User: The target is the 16S rRNA (guanine(966)-N(2))-methyltransferase RsmD from Thermodesulfobacteriota.

Target sequence: MRIISGSARGTKLATFTGCEIRPTSDRVRGAIFSKLCSRLGSFNKLKILDIFAGTGAMGLEALSRGAETAVFVDKGQQAKKIISSNSKHCHLQEKTRIINQNAQTALGTLTEHHFDLIFIDPPYNKGMLPQIIQLIDTHKLLATNGIICAEEDKQASIPEQIGVYELLDRRDYGNTSIYLFSSSEE

Starting minibinder: NLPLAEQRVILARMKRARRSLRQQGPSPHTAEGRRRLRDAEDAFDGGDFARAEALVTALEAFVAQ

Model: All structures and binding effects here are computed predictions, not experimental findings.

User: What happens on changing the binder's aspartate 45 to asparagine?

Model: In helix 2, Asp45 forms a salt bridge with target Arg39, rests against Lys35, makes a backbone hydrogen bond to Ser38 and lies near the like-charged Asp169. Predicted binding is sharply reduced, and no reliable pose emerges. Asparagine is similar in size but neutral, so the charge probably matters.

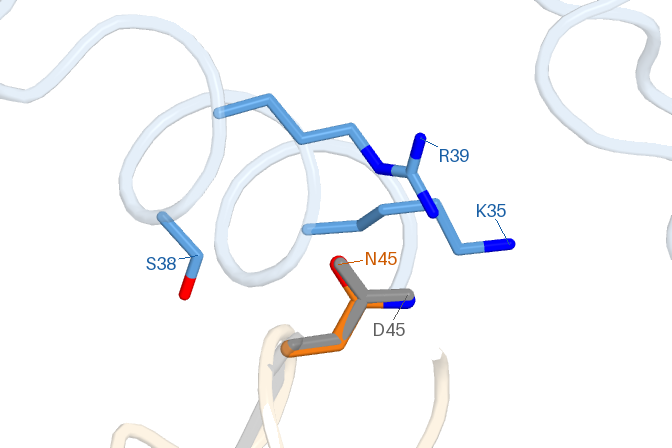
Aspartate 45 to asparagine, overlaid on the earlier pose, with the old side chain gray, the new one orange, and target Lys35, Ser38 and Arg39 blue. Each close-up shows one of several predicted models, with close polar atoms joined by dashes; the text goes by what most predictions agree on, which may be fewer bonds.

User: What about arginine 38 to tyrosine?

Model: The binder's Arg38, in helix 2, pairs with target Asp169, hydrogen-bonds to the Arg170 backbone and lies against Arg171 despite their shared charge. The variant underperforms in silico. Its placement is uncertain, but tyrosine cannot replace the salt bridge, which may explain the loss.

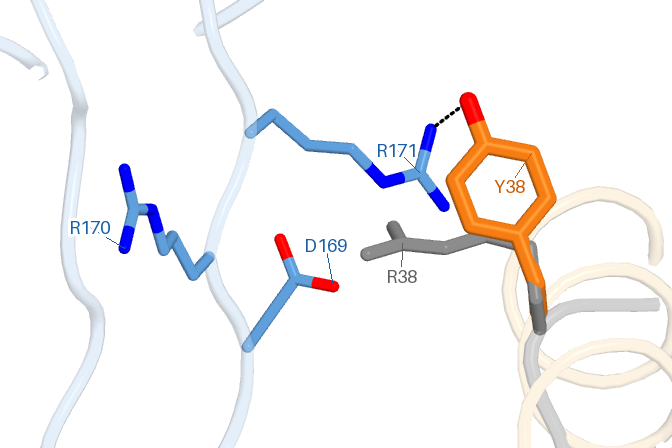
Arginine 38 to tyrosine, with target Asp169, Arg170 and Arg171.

User: And aspartate 45 to serine?

Model: This again replaces the partner of target Arg39. The variant is far inferior by the score and has no dependable pose. A second neutral, polar residue suggests that hydrogen-bonding ability cannot stand in for the charge.

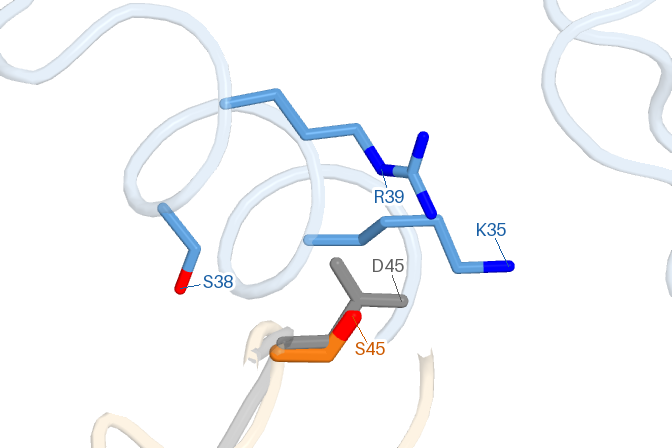
Aspartate 45 to serine, overlaid on the earlier pose, with target Lys35, Ser38 and Arg39.

User: How does arginine 34 to threonine fare?

Model: Arg34, in helix 2, makes a salt bridge with target Glu160. Predicted binding is essentially unchanged, and the incumbent stays. Thr34 has no lasting hold on the target, and binder Arg18 stops resting on target Leu168, so this salt bridge appears dispensable.

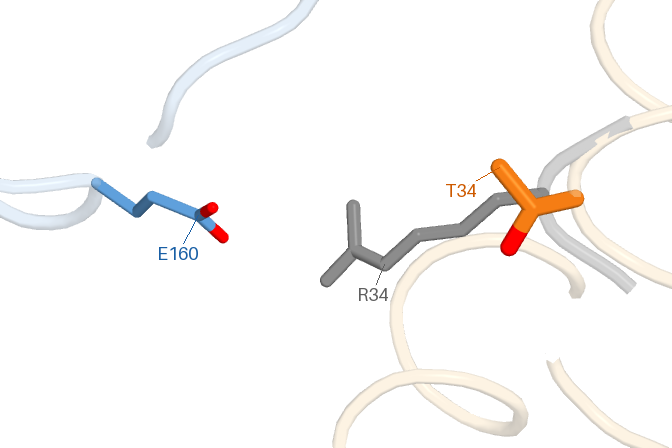
Arginine 34 to threonine, with target Glu160.

User: What does arginine 8 to leucine do?

Model: Arg8, in helix 1, leans against target Asn145. The modelled interface deteriorates severely, leaving no trustworthy pose. That modest contact does not readily explain so large an effect.

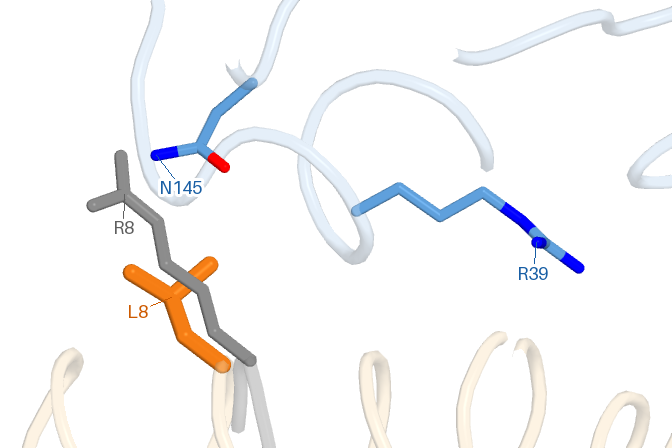
Arginine 8 to leucine, with target Arg39 and Asn145.

User: And arginine 19 to glutamine?

Model: From helix 1, Arg19 forms a salt bridge with target Glu166. The substitution is predicted to impair binding greatly. The model cannot place the variant with confidence; glutamine, shorter and uncharged, is probably a weak partner for the carboxylate.

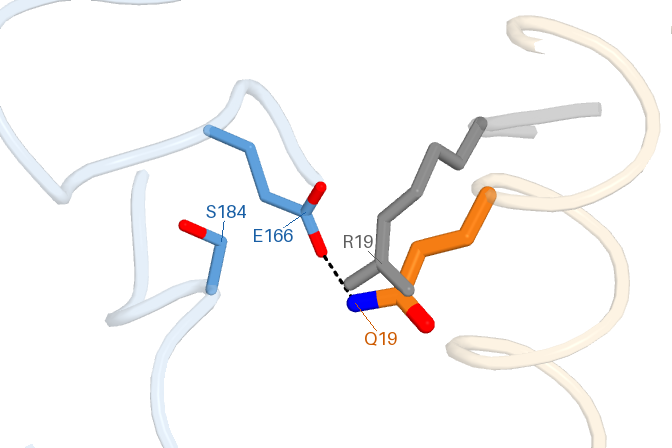
Arginine 19 to glutamine, with target Glu166 and Ser184.

User: What about arginine 8 to asparagine?

Model: This changes the side chain lying against target Asn145. The variant is inferior by the score, though less drastically than with leucine, and its pose is unresolved. Both replacements lose length and positive charge, and either property could matter.

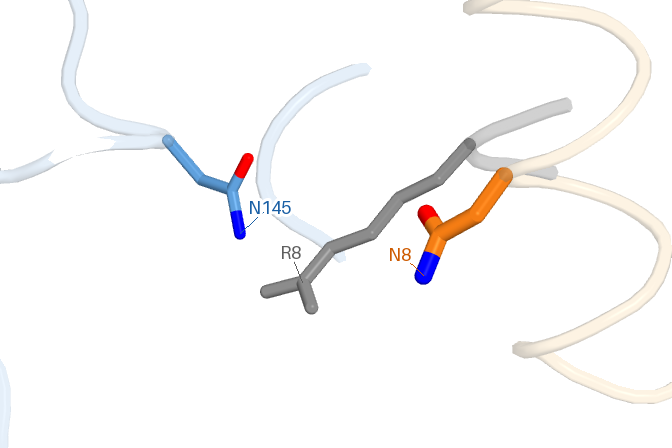
Arginine 8 to asparagine, with target Asn145.

User: How about aspartate 42 to tyrosine?

Model: Asp42, in helix 2, is salt-bridged to target Arg171. Predicted binding is greatly reduced, with no convincing pose. The lost charge pairing is a likely cause, although the ring's bulk could contribute.

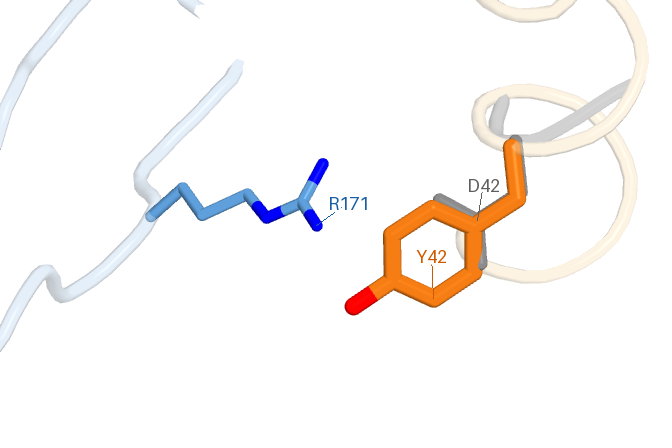
Aspartate 42 to tyrosine, with target Arg171.

User: What comes of arginine 19 to methionine?

Model: Arg19 is the partner of target Glu166. This variant underperforms badly in silico and finds no secure placement. Methionine is long and flexible but neutral, so those qualities alone seem insufficient.

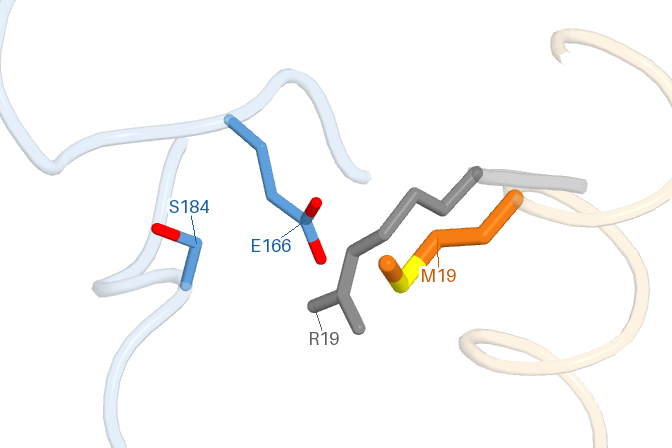
Arginine 19 to methionine, with target Glu166 and Ser184.

User: And lysine 15 to glutamate?

Model: Lys15, in helix 1, lies on target Leu168 and hydrogen-bonds to Ser182 and the Ser183 backbone. The modelled interface deteriorates markedly, and the pose is uncertain. Glutamate cannot donate those hydrogen bonds and may be repelled by the target's nearby Glu166.

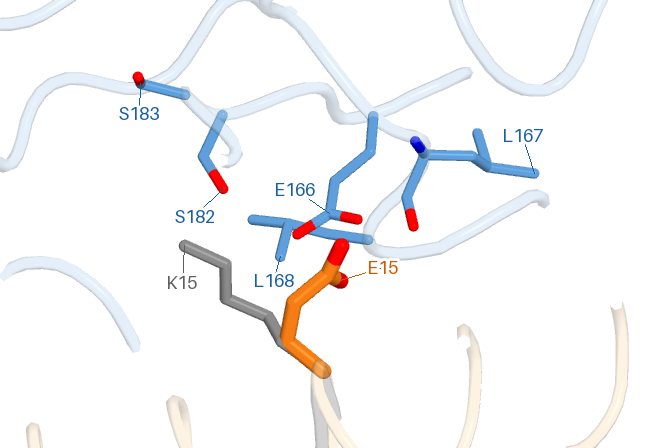
Lysine 15 to glutamate, overlaid on the earlier pose, with target Glu166, Leu167, Leu168, Ser182 and Ser183.

User: What does arginine 22 to tyrosine do?

Model: Arg22, in helix 1, touches target Glu160, hydrogen-bonds to Gln161 and pairs with Glu166. The substitution is predicted to impair binding. No reliable pose results, but a neutral ring plausibly suits this acidic patch less well.

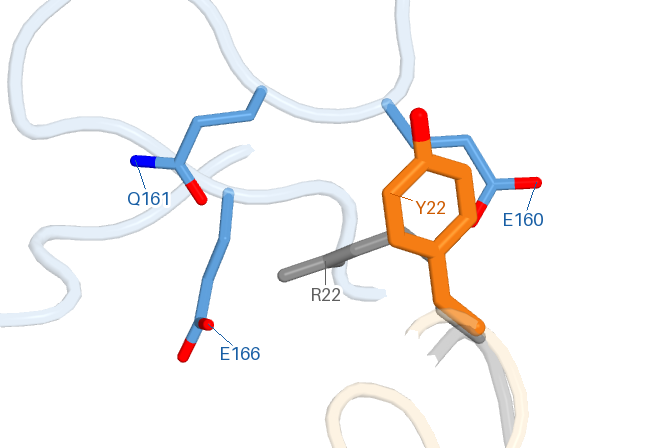
Arginine 22 to tyrosine, with target Glu160, Gln161 and Glu166.

User: How does glutamine 7 to arginine fare?

Model: Gln7, in helix 1, only grazes target Ser38. Predicted binding is greatly improved, and this variant becomes the incumbent. Arg7 hydrogen-bonds to the backbone of target Ser38, while binder Leu4 now settles against target Leu40. Arginine's reach probably lets it engage a carbonyl near the end of the target's helix, where positive charge is generally welcome.

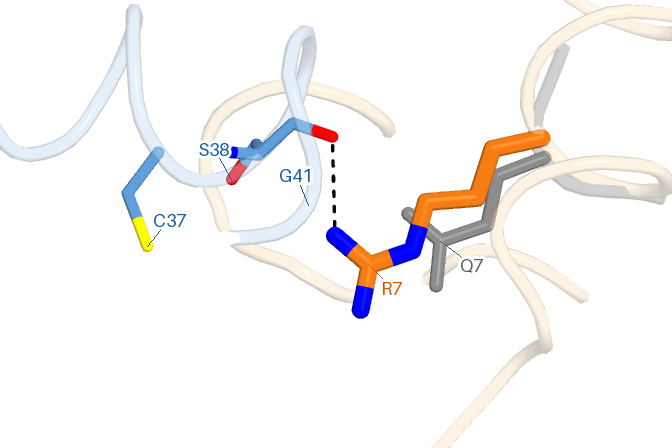
Glutamine 7 to arginine, with target Cys37, Ser38 and Gly41.

User: What about arginine 19 to tyrosine?

Model: In the incumbent, which now carries Arg7, Arg19 pairs with target Glu166 and hydrogen-bonds to the Ser184 backbone. The variant is far inferior by the score. Tyr19 makes no persistent contact. Binder Lys15 turns to target Glu166, giving up Leu168 and Ser182; binder Arg18 loses its bond to the target's Leu167 backbone, while binder Phe44 gains a backbone bond to target Ser38. All three replacements of Arg19 are neutral, pointing to a need for positive charge.

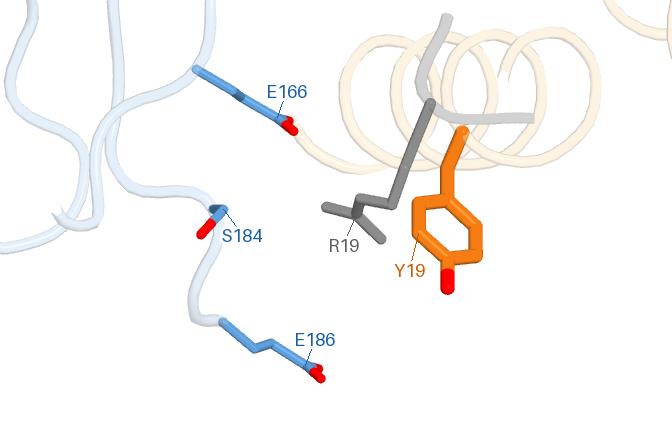
Arginine 19 to tyrosine, with target Glu166, Ser184 and Glu186.

User: And arginine 18 to alanine?

Model: Arg18, in helix 1, hydrogen-bonds to the backbone of target Leu167 and Leu168. Predicted binding is reduced. Ala18 keeps no steady contact, and the salt bridge to target Glu160 passes from binder Arg34 to Arg22. The likely cost is the lost grip on the strand, which a methyl group cannot supply.

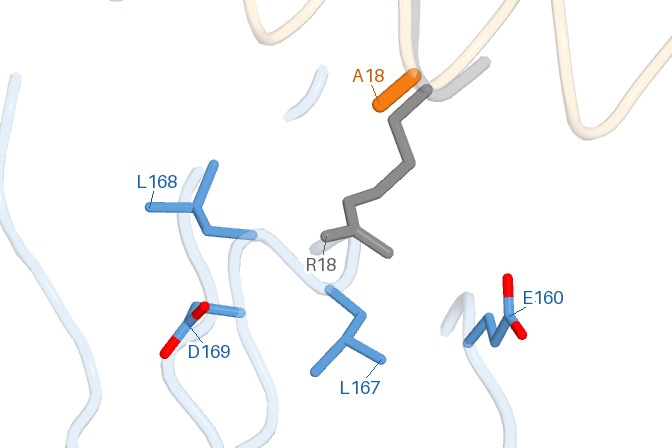
Arginine 18 to alanine, with target Glu160, Leu167, Leu168 and Asp169.

User: What happens with glutamate 41 to glutamine?

Model: Glu41, in helix 2, sits close to the like-charged target Asp169. The variant outperforms the incumbent in silico and replaces it, keeping Arg7. Gln41 rests on target Asp169 and hydrogen-bonds to the Leu168 backbone. Binder Arg18 gives up its own bond to that backbone and gains a salt bridge with target Glu160. The amide probably relieves repulsion while adding a hydrogen-bond donor of similar size.

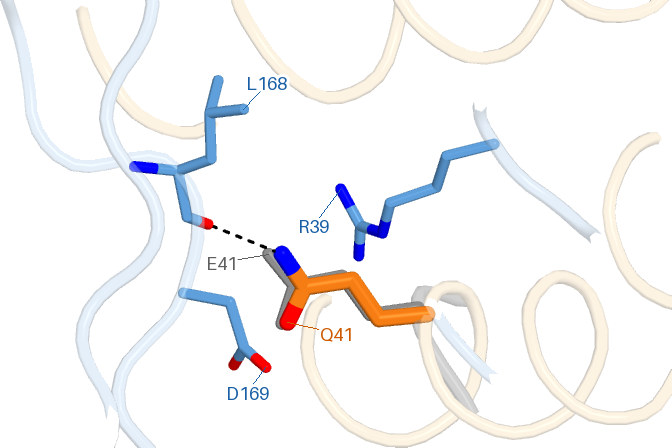
Glutamate 41 to glutamine, with target Arg39, Leu168 and Asp169.

User: How about aspartate 45 to tyrosine?

Model: With Arg7 and Gln41 in place, Asp45 still pairs with target Arg39, contacts Lys35 and Ser38, and lies near Asp169. The modelled interface deteriorates sharply. Tyr45 lies against target Lys35, Asp169 and Leu180 and keeps the backbone bond to Ser38, but the salt bridge is gone. Binder Arg18, Gln41 and Phe44 also lose their packing against target Leu168, Asp169 and Ser38, respectively. As with asparagine and serine, the missing charge is the likely cause.

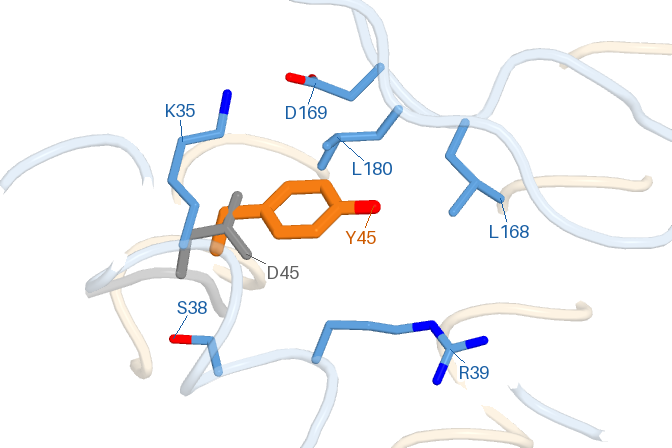
Aspartate 45 to tyrosine, with target Lys35, Ser38, Arg39, Leu168, Asp169 and Leu180.

User: And phenylalanine 44 to asparagine?

Model: Phe44, in helix 2, covers target Ser38 and Arg39. The substitution is predicted to impair binding. Asn44 makes only a backbone hydrogen bond to target Ser38, and binder Leu4 loses touch with target Leu40. A small amide probably cannot replace the ring's broad packing surface.

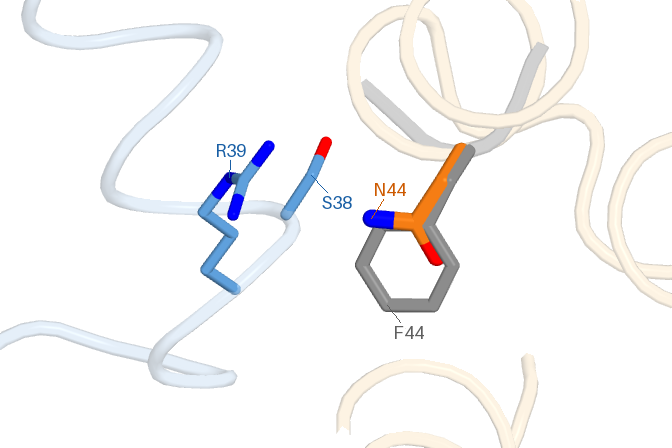
Phenylalanine 44 to asparagine, with target Ser38 and Arg39.

User: Which design comes out best?

Model: The one combining glutamine 7 to arginine with glutamate 41 to glutamine. It is far superior to the starting design by the score, and its interface is modelled with confidence.

Final sequence: NLPLAERRVILARMKRARRSLRQQGPSPHTAEGRRRLRDAQDAFDGGDFARAEALVTALEAFVAQ

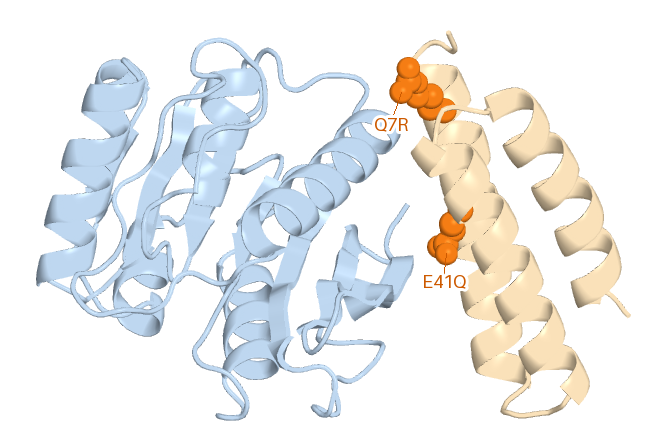
The final complex, with the target pale blue, the binder pale orange and the side chains that differ from the start as orange spheres.

User: What does this target want from a binder?

Model: The predictions favor long, positive side chains on helix 1. Binder Arg19 and Arg22 meet target Glu166, while Lys15 and Arg18 hold the strands around target Leu168. Arg7 reaches the target's Ser38 backbone, and Arg8 is preferred beside target Asn145, for unclear reasons.

On helix 2, they favor aspartates at 42 and 45, facing target Arg171 and Arg39, an aromatic ring at 44 over target Ser38 and Arg39, and neutral glutamine at 41 beside target Asp169. Binder Arg38 is preferred to tyrosine, although its salt bridge is absent from the final model, whereas position 34 tolerates threonine.

They argue against acids at binder positions 15 and 41, neutral residues at 19 and 45, shorter side chains at 8, 18 and 44, and trading the interface's charged residues for tyrosine.